How can a single binding surface satisfy exposed charges and greasy side chains at once? That was the problem at this site on PaaY, a bacterial phenylacetic acid degradation protein, where an acidic stretch of helix, a basic stretch of strand and several loops lay among hydrophobic residues.

The target sequence was: MTCYSLDGLTPVVHPTAFVHPTAVLIGDVIIGPGCYVGPLASLRGDFGRIVLEEGANLQDTCVMHGFPDSDTVVGRNGHIGHGAVLHGCRIGEDVLVGMNAVVMDYAEIGARSFVAATTFVKARFSCAEQSLVLGSPATVKRRLSDDEVAWKQAGTREYQQLAQRCRHGLVACEPLSEVEAGRPRISDSALRPKAGD

The starting binder was this nanobody: QLQLVESGGGLVQAGGSMRLSCAASGSIIDSTMGWHRQAPGKQRELVAAIFRKSANYDDSVKGRFTISRDNTKNTVYLQMNSLKVEDTAVYYCAREDFYPFDVEEYWGQGTQVTVSS

The predicted pose of the binder on its target:
Amino acid sequence: MTCYSLDGLTPVVHPTAFVHPTAVLIGDVIIGPGCYVGPLASLRGDFGRIVLEEGANLQDTCVMHGFPDSDTVVGRNGHIGHGAVLHGCRIGEDVLVGMNAVVMDYAEIGARSFVAATTFVKARFSCAEQSLVLGSPATVKRRLSDDEVAWKQAGTREYQQLAQRCRHGLVACEPLSEVEAGRPRISDSALRPKAGD
Amino acid sequence: QLQLVESGGGLVQAGGSMRLSCAASGSIIDSTMGWHRQAPGKQRELVAAIFRKSANYDDSVKGRFTISRDNTKNTVYLQMNSLKVEDTAVYYCAREDFYPFDVEEYWGQGTQVTVSS
């Protein structure tokens, strides 16, 4: 991981978290236990505090930034998809934020809600827990069921397991020049699209 | 290519009952299936949705409408009782597939329900 202190503040990473070497952490950043931070993520705590609470994942190319009065917080077991931008917002516990979603200052996403891919969440947007949020600008489309939340929680556990696989087994290497005979596949507990056919 | 085909719509008198069916061309076992409706001049709105054993209803239809599913026939149903004139709309079957990073929606062609006074 590429870490920089700024103004006497050093990023804090819990020993059980995985932070990819290409992720950049600057200043006032706090990464909780069991978190996953993917490749090329940018967590920039140079105006406001940046927090990933226990068990959260922040996937590749995500951005977290904020202003001095608008900390950016991902709650416990938060699940932040590829390329999402979180700027000065509070993401509740067990929330799914889809890939390339943008969540603006002072937005509050209630616990166990889903923000669909490419959603634009305007500043000061607020939703109740278990909301399905989508659109540009975002609206609440409906309430989520407990079974839908459980489906999300299962996927989040896969990322928590991935964090431990990476802590113990991610190794820098030179690539092979040819496909090896009998090439194995990754053995997994099978994160799959919900709609399998 | 998933296809959703609605049936069961038509004309019914206020106070009556009607059952809508939606047959999917593929497995619905891991999808959220739902019914939406669009009255003339209004936006499409959720009526009911079901995922596994859990169902959600719009407040305007609670106690009158029941969503159910038969996973072996890949079919979802909407039983509509105590129908009111304001239930008149085109009813659309919907499928929502959740990915860790996205929600994808698929729609049927719609079936007209008309409630006469």
């Amino acid at each position: 991981m590429t870490c920089y202190s700024l103004d006497g503040l050093t990023p804090v990473v819990h020993p059980t978290a995985f932070v990819h070497p290409t992720a950049v952490l600057i200043g006032d950043v706090i990464i909780g236990p069991g978190c996953y931070v993917g490749p090329l993520a940018s967590l920039r705590g140079d105006f406001g505090r940046i927090v990933l609470e226990e068990g959260a994942n922040l996937q590749d190319t995500c951005v977290m930034h904020g202003f001095p009065d608008s900390d950016t917080v991902v709650g416990r077991n938060g699940h932040i998809g590829h390329g999402a931008v979180l700027h000065g917002c509070r993401i509740g516990e067990d929330v799914l934020v889809g890939m390339n979603a943008v969540v603006m200052d002072y937005a509050e996403i209630g616990a166990r809600s889903f923000v669909a891919a490419t959603t634009f969440v305007k500043a000061r947007f607020s939703c109740a827990e278990q909301s399905l949020v989508l659109g540009s600008p975002a609206t609440v489309k409906r309430r989520l069921s407990d079974d839908e939340v459980a489906w999300k929680q299962a996927g989040t556990r896969e990322y928590q397991q991935l964090a431990q696989r990476c802590r113990h087994g991610l190794v820098a290497c030179e690539p092979l020049s040819e496909v090896e005979a009998g090439r194995p596949r990754i053995s997994d507990s099978a994160l799959r699209p919900k709609a399998g056919d | 290519q998933l296809q959703l085909v609605e049936s069961g719509g038509g004309l019914v008198q206020a106070g009556g009952s009607m059952r809508l069916s939606c047959a999917a061309s593929g497995s619905i076992i891991d999808s959220t299936m739902g019914w939406h409706r669009q009255a003339p001049g209004k936006q499409r709105e959720l009526v009911a949705a079901i995922f596994r054993k859990s169902a959600n209803y719009d407040d305007s239809v609670k106690g009158r409408f029941t969503i159910s599913r038969d996973n072996t026939k890949n079919t979802v149903y909407l039983q509509m009782n105590s129908l009111k004139v304001e239930d008149t709309a085109v009813y659309y079957c919907a499928r929502e597939d959740f990915y860790p990073f996205d929600v994808e929606e698929y729609w049927g062609q719609g079936t007209q329900v008309t409630v006469s006074s």

All structures and binding outcomes here came from computational prediction, and none was measured. Residues were numbered sequentially along each chain, not by an antibody scheme. Each round made one swap in the parent sequence, the best design up to that point.

In round one, Ser54→Ala in CDR2 came out behind in the prediction. The serine had rested against the target's helical Asp147, hydrogen bonding through both backbone and side chain. Alanine lacks the hydroxyl, a likely reason why the variant could not be placed reliably. Serine stayed.

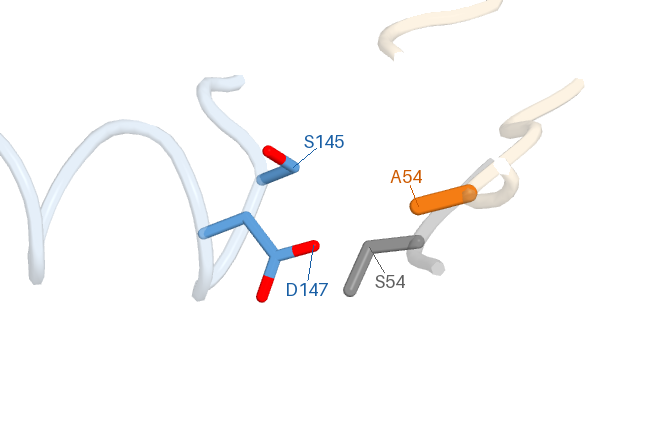
Ser54→Ala is shown with the old side chain in gray, the new one in orange, and target Ser145 and Asp147 in blue. These views use one predicted model apiece and draw its polar contacts as dashes; the text counts only contacts that most of the models share.

With Glu96→Tyr in CDR3, predicted affinity rose sharply. The glutamate had formed a salt bridge with target Arg142, but had also sat near the target's negative Glu148. Tyrosine lay against the target's strand residues Leu132, Lys141 and Arg142. Relieving the repulsion and covering the hydrocarbon parts of those side chains probably outweighed the lost salt bridge, although contacts shifted elsewhere too. This became the parent sequence.

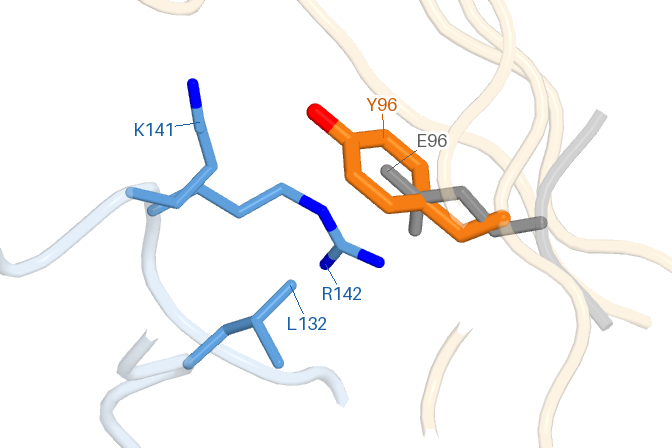
Glu96→Tyr is shown beside target Leu132, Lys141 and Arg142.

Asp102→Phe, also in CDR3, came out far behind in the prediction. The aspartate had touched target Ala117 and hydrogen bonded to its backbone. Phenylalanine's ring could not make that bond and may have been too bulky, and no dependable binding arrangement emerged.

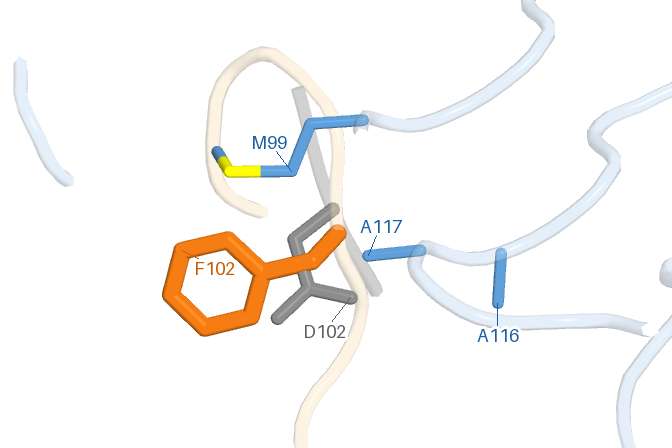
Asp102→Phe is shown with target Met99, Ala116 and Ala117.

Round four tried Tyr96→Leu, and predicted affinity fell steeply. Tyrosine had covered target Leu132, Lys141 and Arg142, whereas the leucine variant had no clear placement. Removing the original charge was apparently not enough, and the ring's reach, flat face or hydroxyl seemed to matter as well.

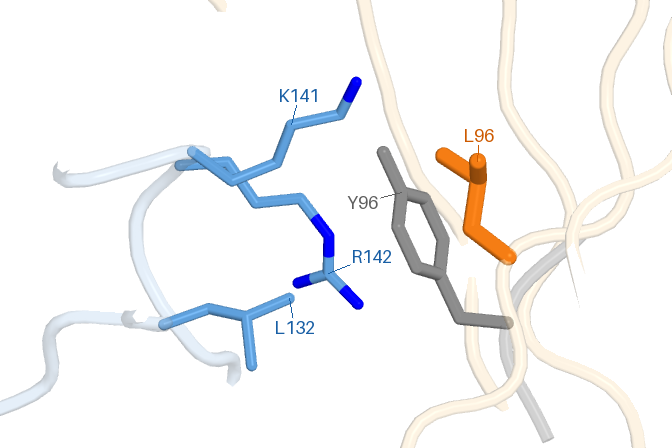
Tyr96→Leu appears next to target Leu132, Lys141 and Arg142.

In CDR1, Thr32→Tyr brought a large drop in predicted affinity. Threonine had nestled against target Glu148 and hydrogen bonded to it. The model could not settle on a complex with tyrosine, perhaps because the ring carried its hydroxyl too far out for so close a partner.

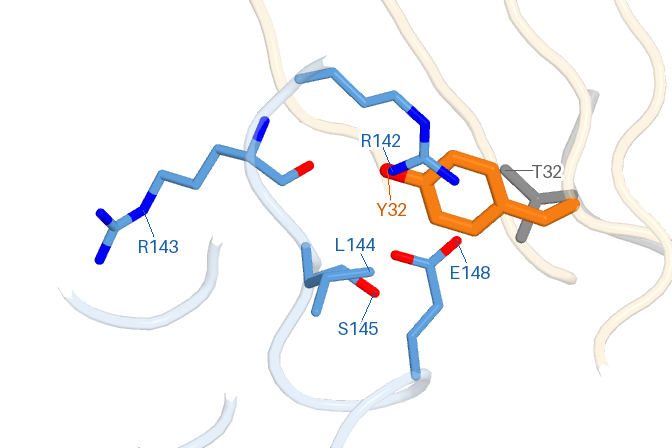
Thr32→Tyr is overlaid on the earlier design's pose, near target Arg142, Ser145 and Glu148.

Asn56→Ile in CDR2 came out ahead in the prediction. In the parent sequence, asparagine had only grazed target Ser145, having lost its hydrogen bond to the backbone of target Arg143 in round two. Isoleucine leaned on both residues, which suggested that nonpolar contact was worth more than an idle amide. The swap was carried forward, even though binder Glu104 lost a salt bridge to target Lys194.

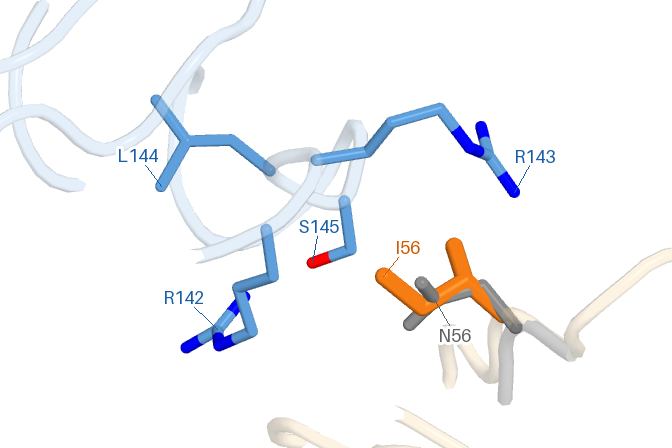
Asn56→Ile is shown along target Arg142, Arg143, Leu144 and Ser145.

Round seven, Thr32→His, ended far behind the parent sequence in the prediction. Histidine kept both the hydrogen bond and the packing with target Glu148, so local contacts did not explain the result. Farther off, target Lys194 traded its salt bridge with binder Asp97 for one with binder Glu104, possibly a sign that the larger residue disturbed the fit.

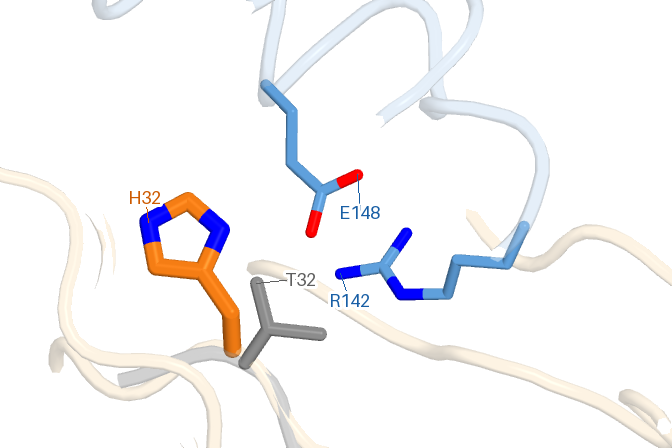
Thr32→His appears with target Arg142 and Glu148.

Phe101→Tyr in CDR3 raised predicted affinity. Phenylalanine had sat among the target's loop residues Gln59, His82 and Met99. Tyrosine kept these neighbors, added target Gly81 and Gly98, and hydrogen bonded to Gln59, while its backbone switched partners from Met99 to target Ala117. The hydroxyl seemed to suit a pocket with a polar edge, and it joined Tyr96 and Ile56 in the parent sequence.

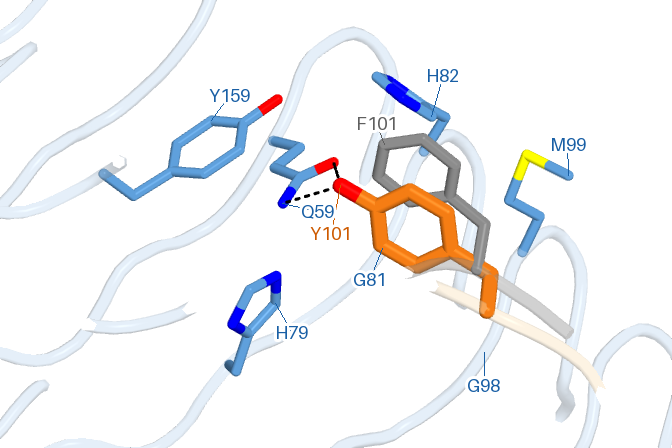
Phe101→Tyr is shown among target Gln59, Gly81, His82, Gly98 and Met99.

Ser31→Lys in CDR1 left predicted affinity about level. Serine had merely brushed target Lys194, and lysine found no lasting partner, so the position appeared to contribute little. The swap was not kept.

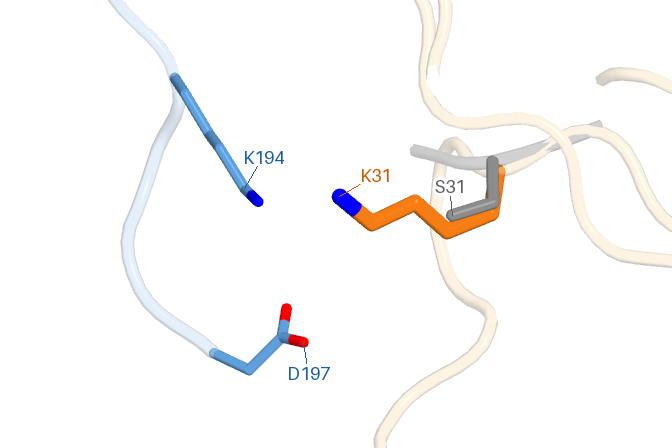
Ser31→Lys is shown with target Lys194 and Asp197.

With Thr32→Arg, predicted affinity fell a long way. Arginine might have seemed a natural partner for target Glu148, but threonine's close hydrogen bond gave way to a complex too uncertain to interpret. Tyrosine, histidine and arginine differ in chemistry yet are all larger than threonine, which pointed to size as the constraint.

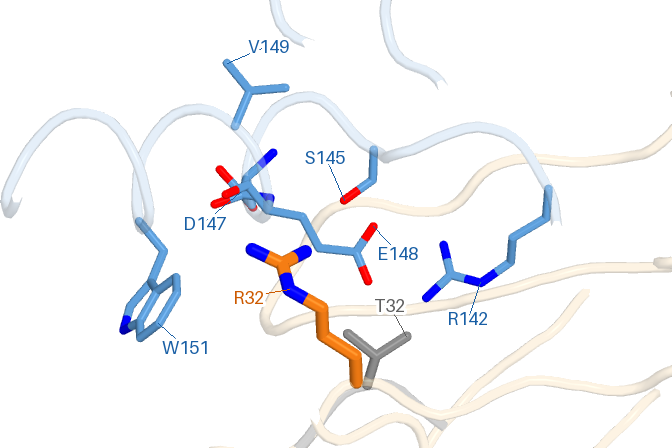
Thr32→Arg is overlaid on the earlier design's pose, near target Asp147, Glu148 and Trp151.

Pro100→Ile in CDR3 roughly tied with the parent sequence in the prediction. Proline had made only glancing contacts. Isoleucine met target Trp151, Leu191 and Pro193, and formed a backbone hydrogen bond with Pro193. The added contact brought no clear benefit, perhaps because the loop gave up some rigidity, and proline remained.

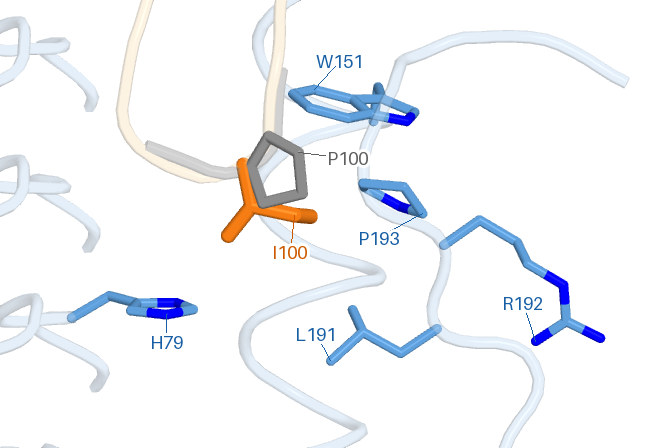
Pro100→Ile appears beside target Trp151, Leu191 and Pro193.

In round twelve, Asp102→Ile lowered predicted affinity greatly. Aspartate in this parent sequence simply rested on target Ala117, and isoleucine did the same. The contacts offered no explanation, though the loss of charge or polarity was a candidate.

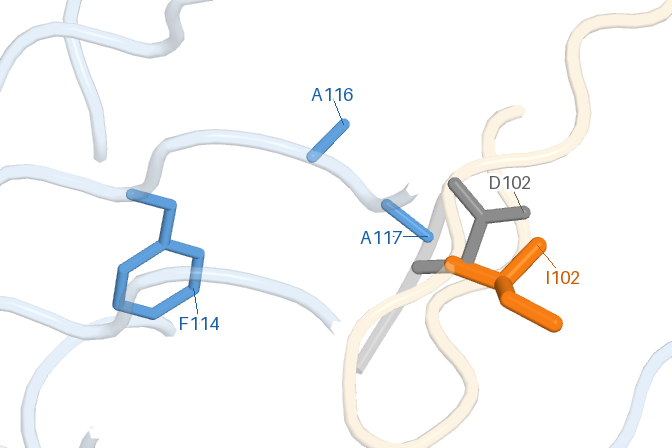
Asp102→Ile is shown with target Phe114, Ala116 and Ala117.

Tyr99→Phe in CDR3 made little difference to predicted affinity. Tyrosine had lain against target Lys194, and phenylalanine lay against the adjacent Ala195. The hydroxyl looked dispensable, but with nothing gained, the parent sequence stood.

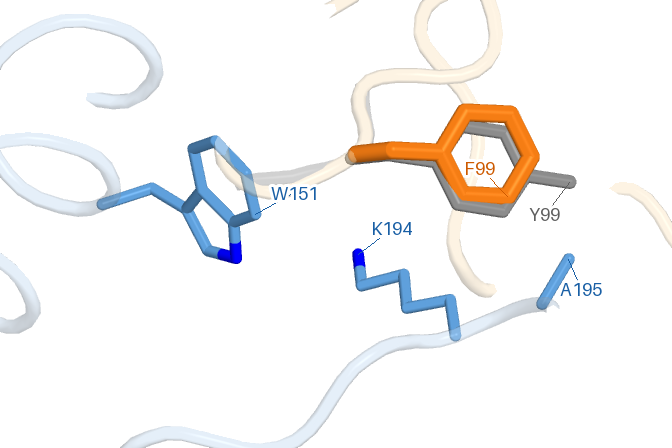
Tyr99→Phe is shown near target Trp151, Lys194 and Ala195.

At the same position, Tyr99→Asn came out far behind in the prediction. Asparagine touched target Pro193 instead of Lys194, and binder Tyr101 lost both its hydrogen bond to target Gln59 and its contact with target Gly81. Since phenylalanine had been tolerated, a ring here may have helped hold the rest of CDR3 in place.

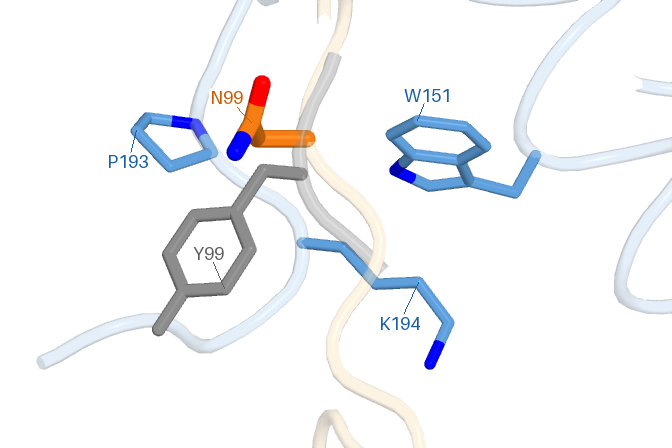
Tyr99→Asn appears with target Trp151, Pro193 and Lys194.

After Phe98→His in CDR3, predicted affinity fell. Phenylalanine had occupied a largely hydrophobic patch formed by target Phe114, Leu132, Leu144, Glu148 and Trp151. Histidine gained a hydrogen bond to Glu148 and a backbone bond to target Ala195, but lost both leucines. The polar gains apparently did not repay the lost packing.

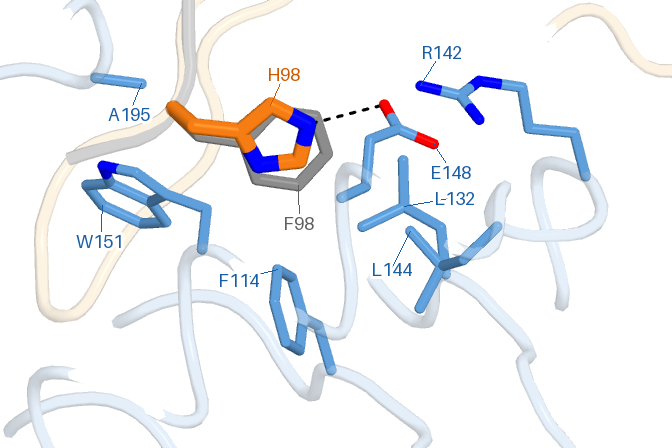
Phe98→His is shown among target Phe114, Leu132, Leu144, Glu148 and Trp151.

Tyr101→Trp trailed the parent sequence by a wide margin in the prediction. Tryptophan still touched target His82 and Met99, but gave up the hydrogen bond to target Gln59 and the contacts with target Gly81 and Gly98. Its double ring was probably too large to sit as tyrosine had.

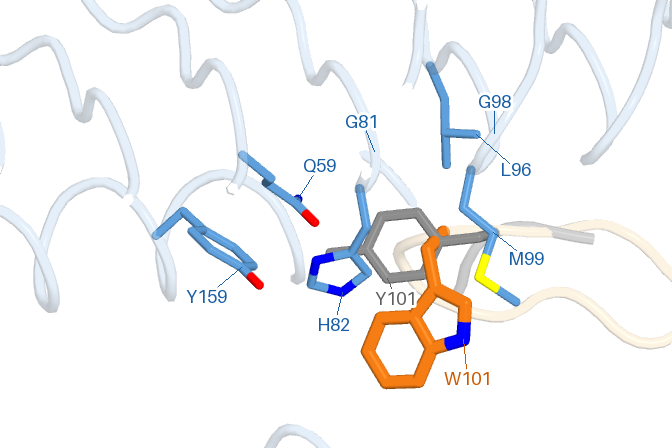
Tyr101→Trp appears among target Gln59, Gly81, His82, Gly98 and Met99.

Asp102→Thr sent predicted affinity sharply down. Threonine preserved the contact with target Ala117, and binder Tyr101 lost touch with target Gly98, little to account for so large an effect. With aromatic, aliphatic and small polar replacements all far behind, aspartate's carboxylate or its influence on loop shape seemed important.

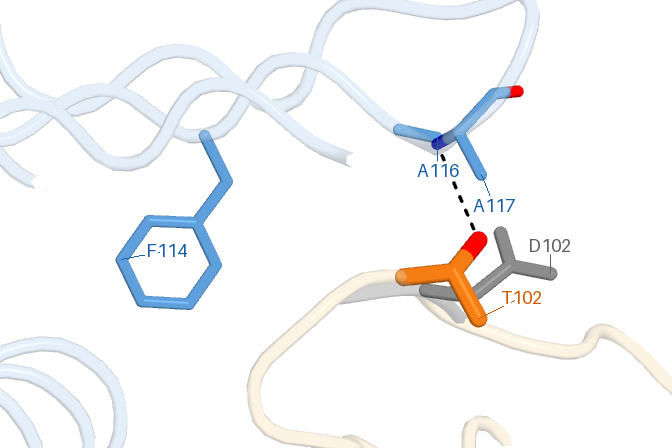
Asp102→Thr is shown beside target Phe114, Ala116 and Ala117.

The best design overall carried Asn56→Ile + Glu96→Tyr + Phe101→Tyr. It came out far ahead of the start in the prediction, with a confidently modelled interface.

Its sequence was: QLQLVESGGGLVQAGGSMRLSCAASGSIIDSTMGWHRQAPGKQRELVAAIFRKSAIYDDSVKGRFTISRDNTKNTVYLQMNSLKVEDTAVYYCARYDFYPYDVEEYWGQGTQVTVSS

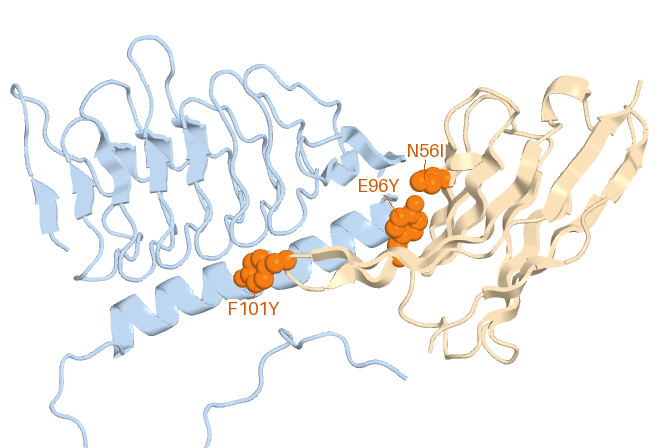
The whole final complex is shown with the target in pale blue, the binder in pale orange, and the side chains changed from the start as orange spheres.

What, then, did this target want from a binder? The predictions favored an aromatic CDR3: Tyr96 across the target's Leu132, Lys141 and Arg142, Phe98 in the hydrophobic patch by target Trp151, and Tyr101 reaching target Gln59, supported by either phenylalanine or tyrosine at binder position 99. Around that core they favored small polar residues, with Thr32 at target Glu148, Ser54 at target Asp147 and Asp102 beside target Ala117, along with the nonpolar Ile56 against target Arg143 and Ser145. Binder positions 31 and 100 each tolerated the one swap tried.

The changes to avoid in the binder, by these predictions, were extra bulk at 32, loss of the hydroxyl at 54, glutamate or leucine at 96, smaller polar residues at 98 and 99, tryptophan at 101, and giving up the aspartate at 102.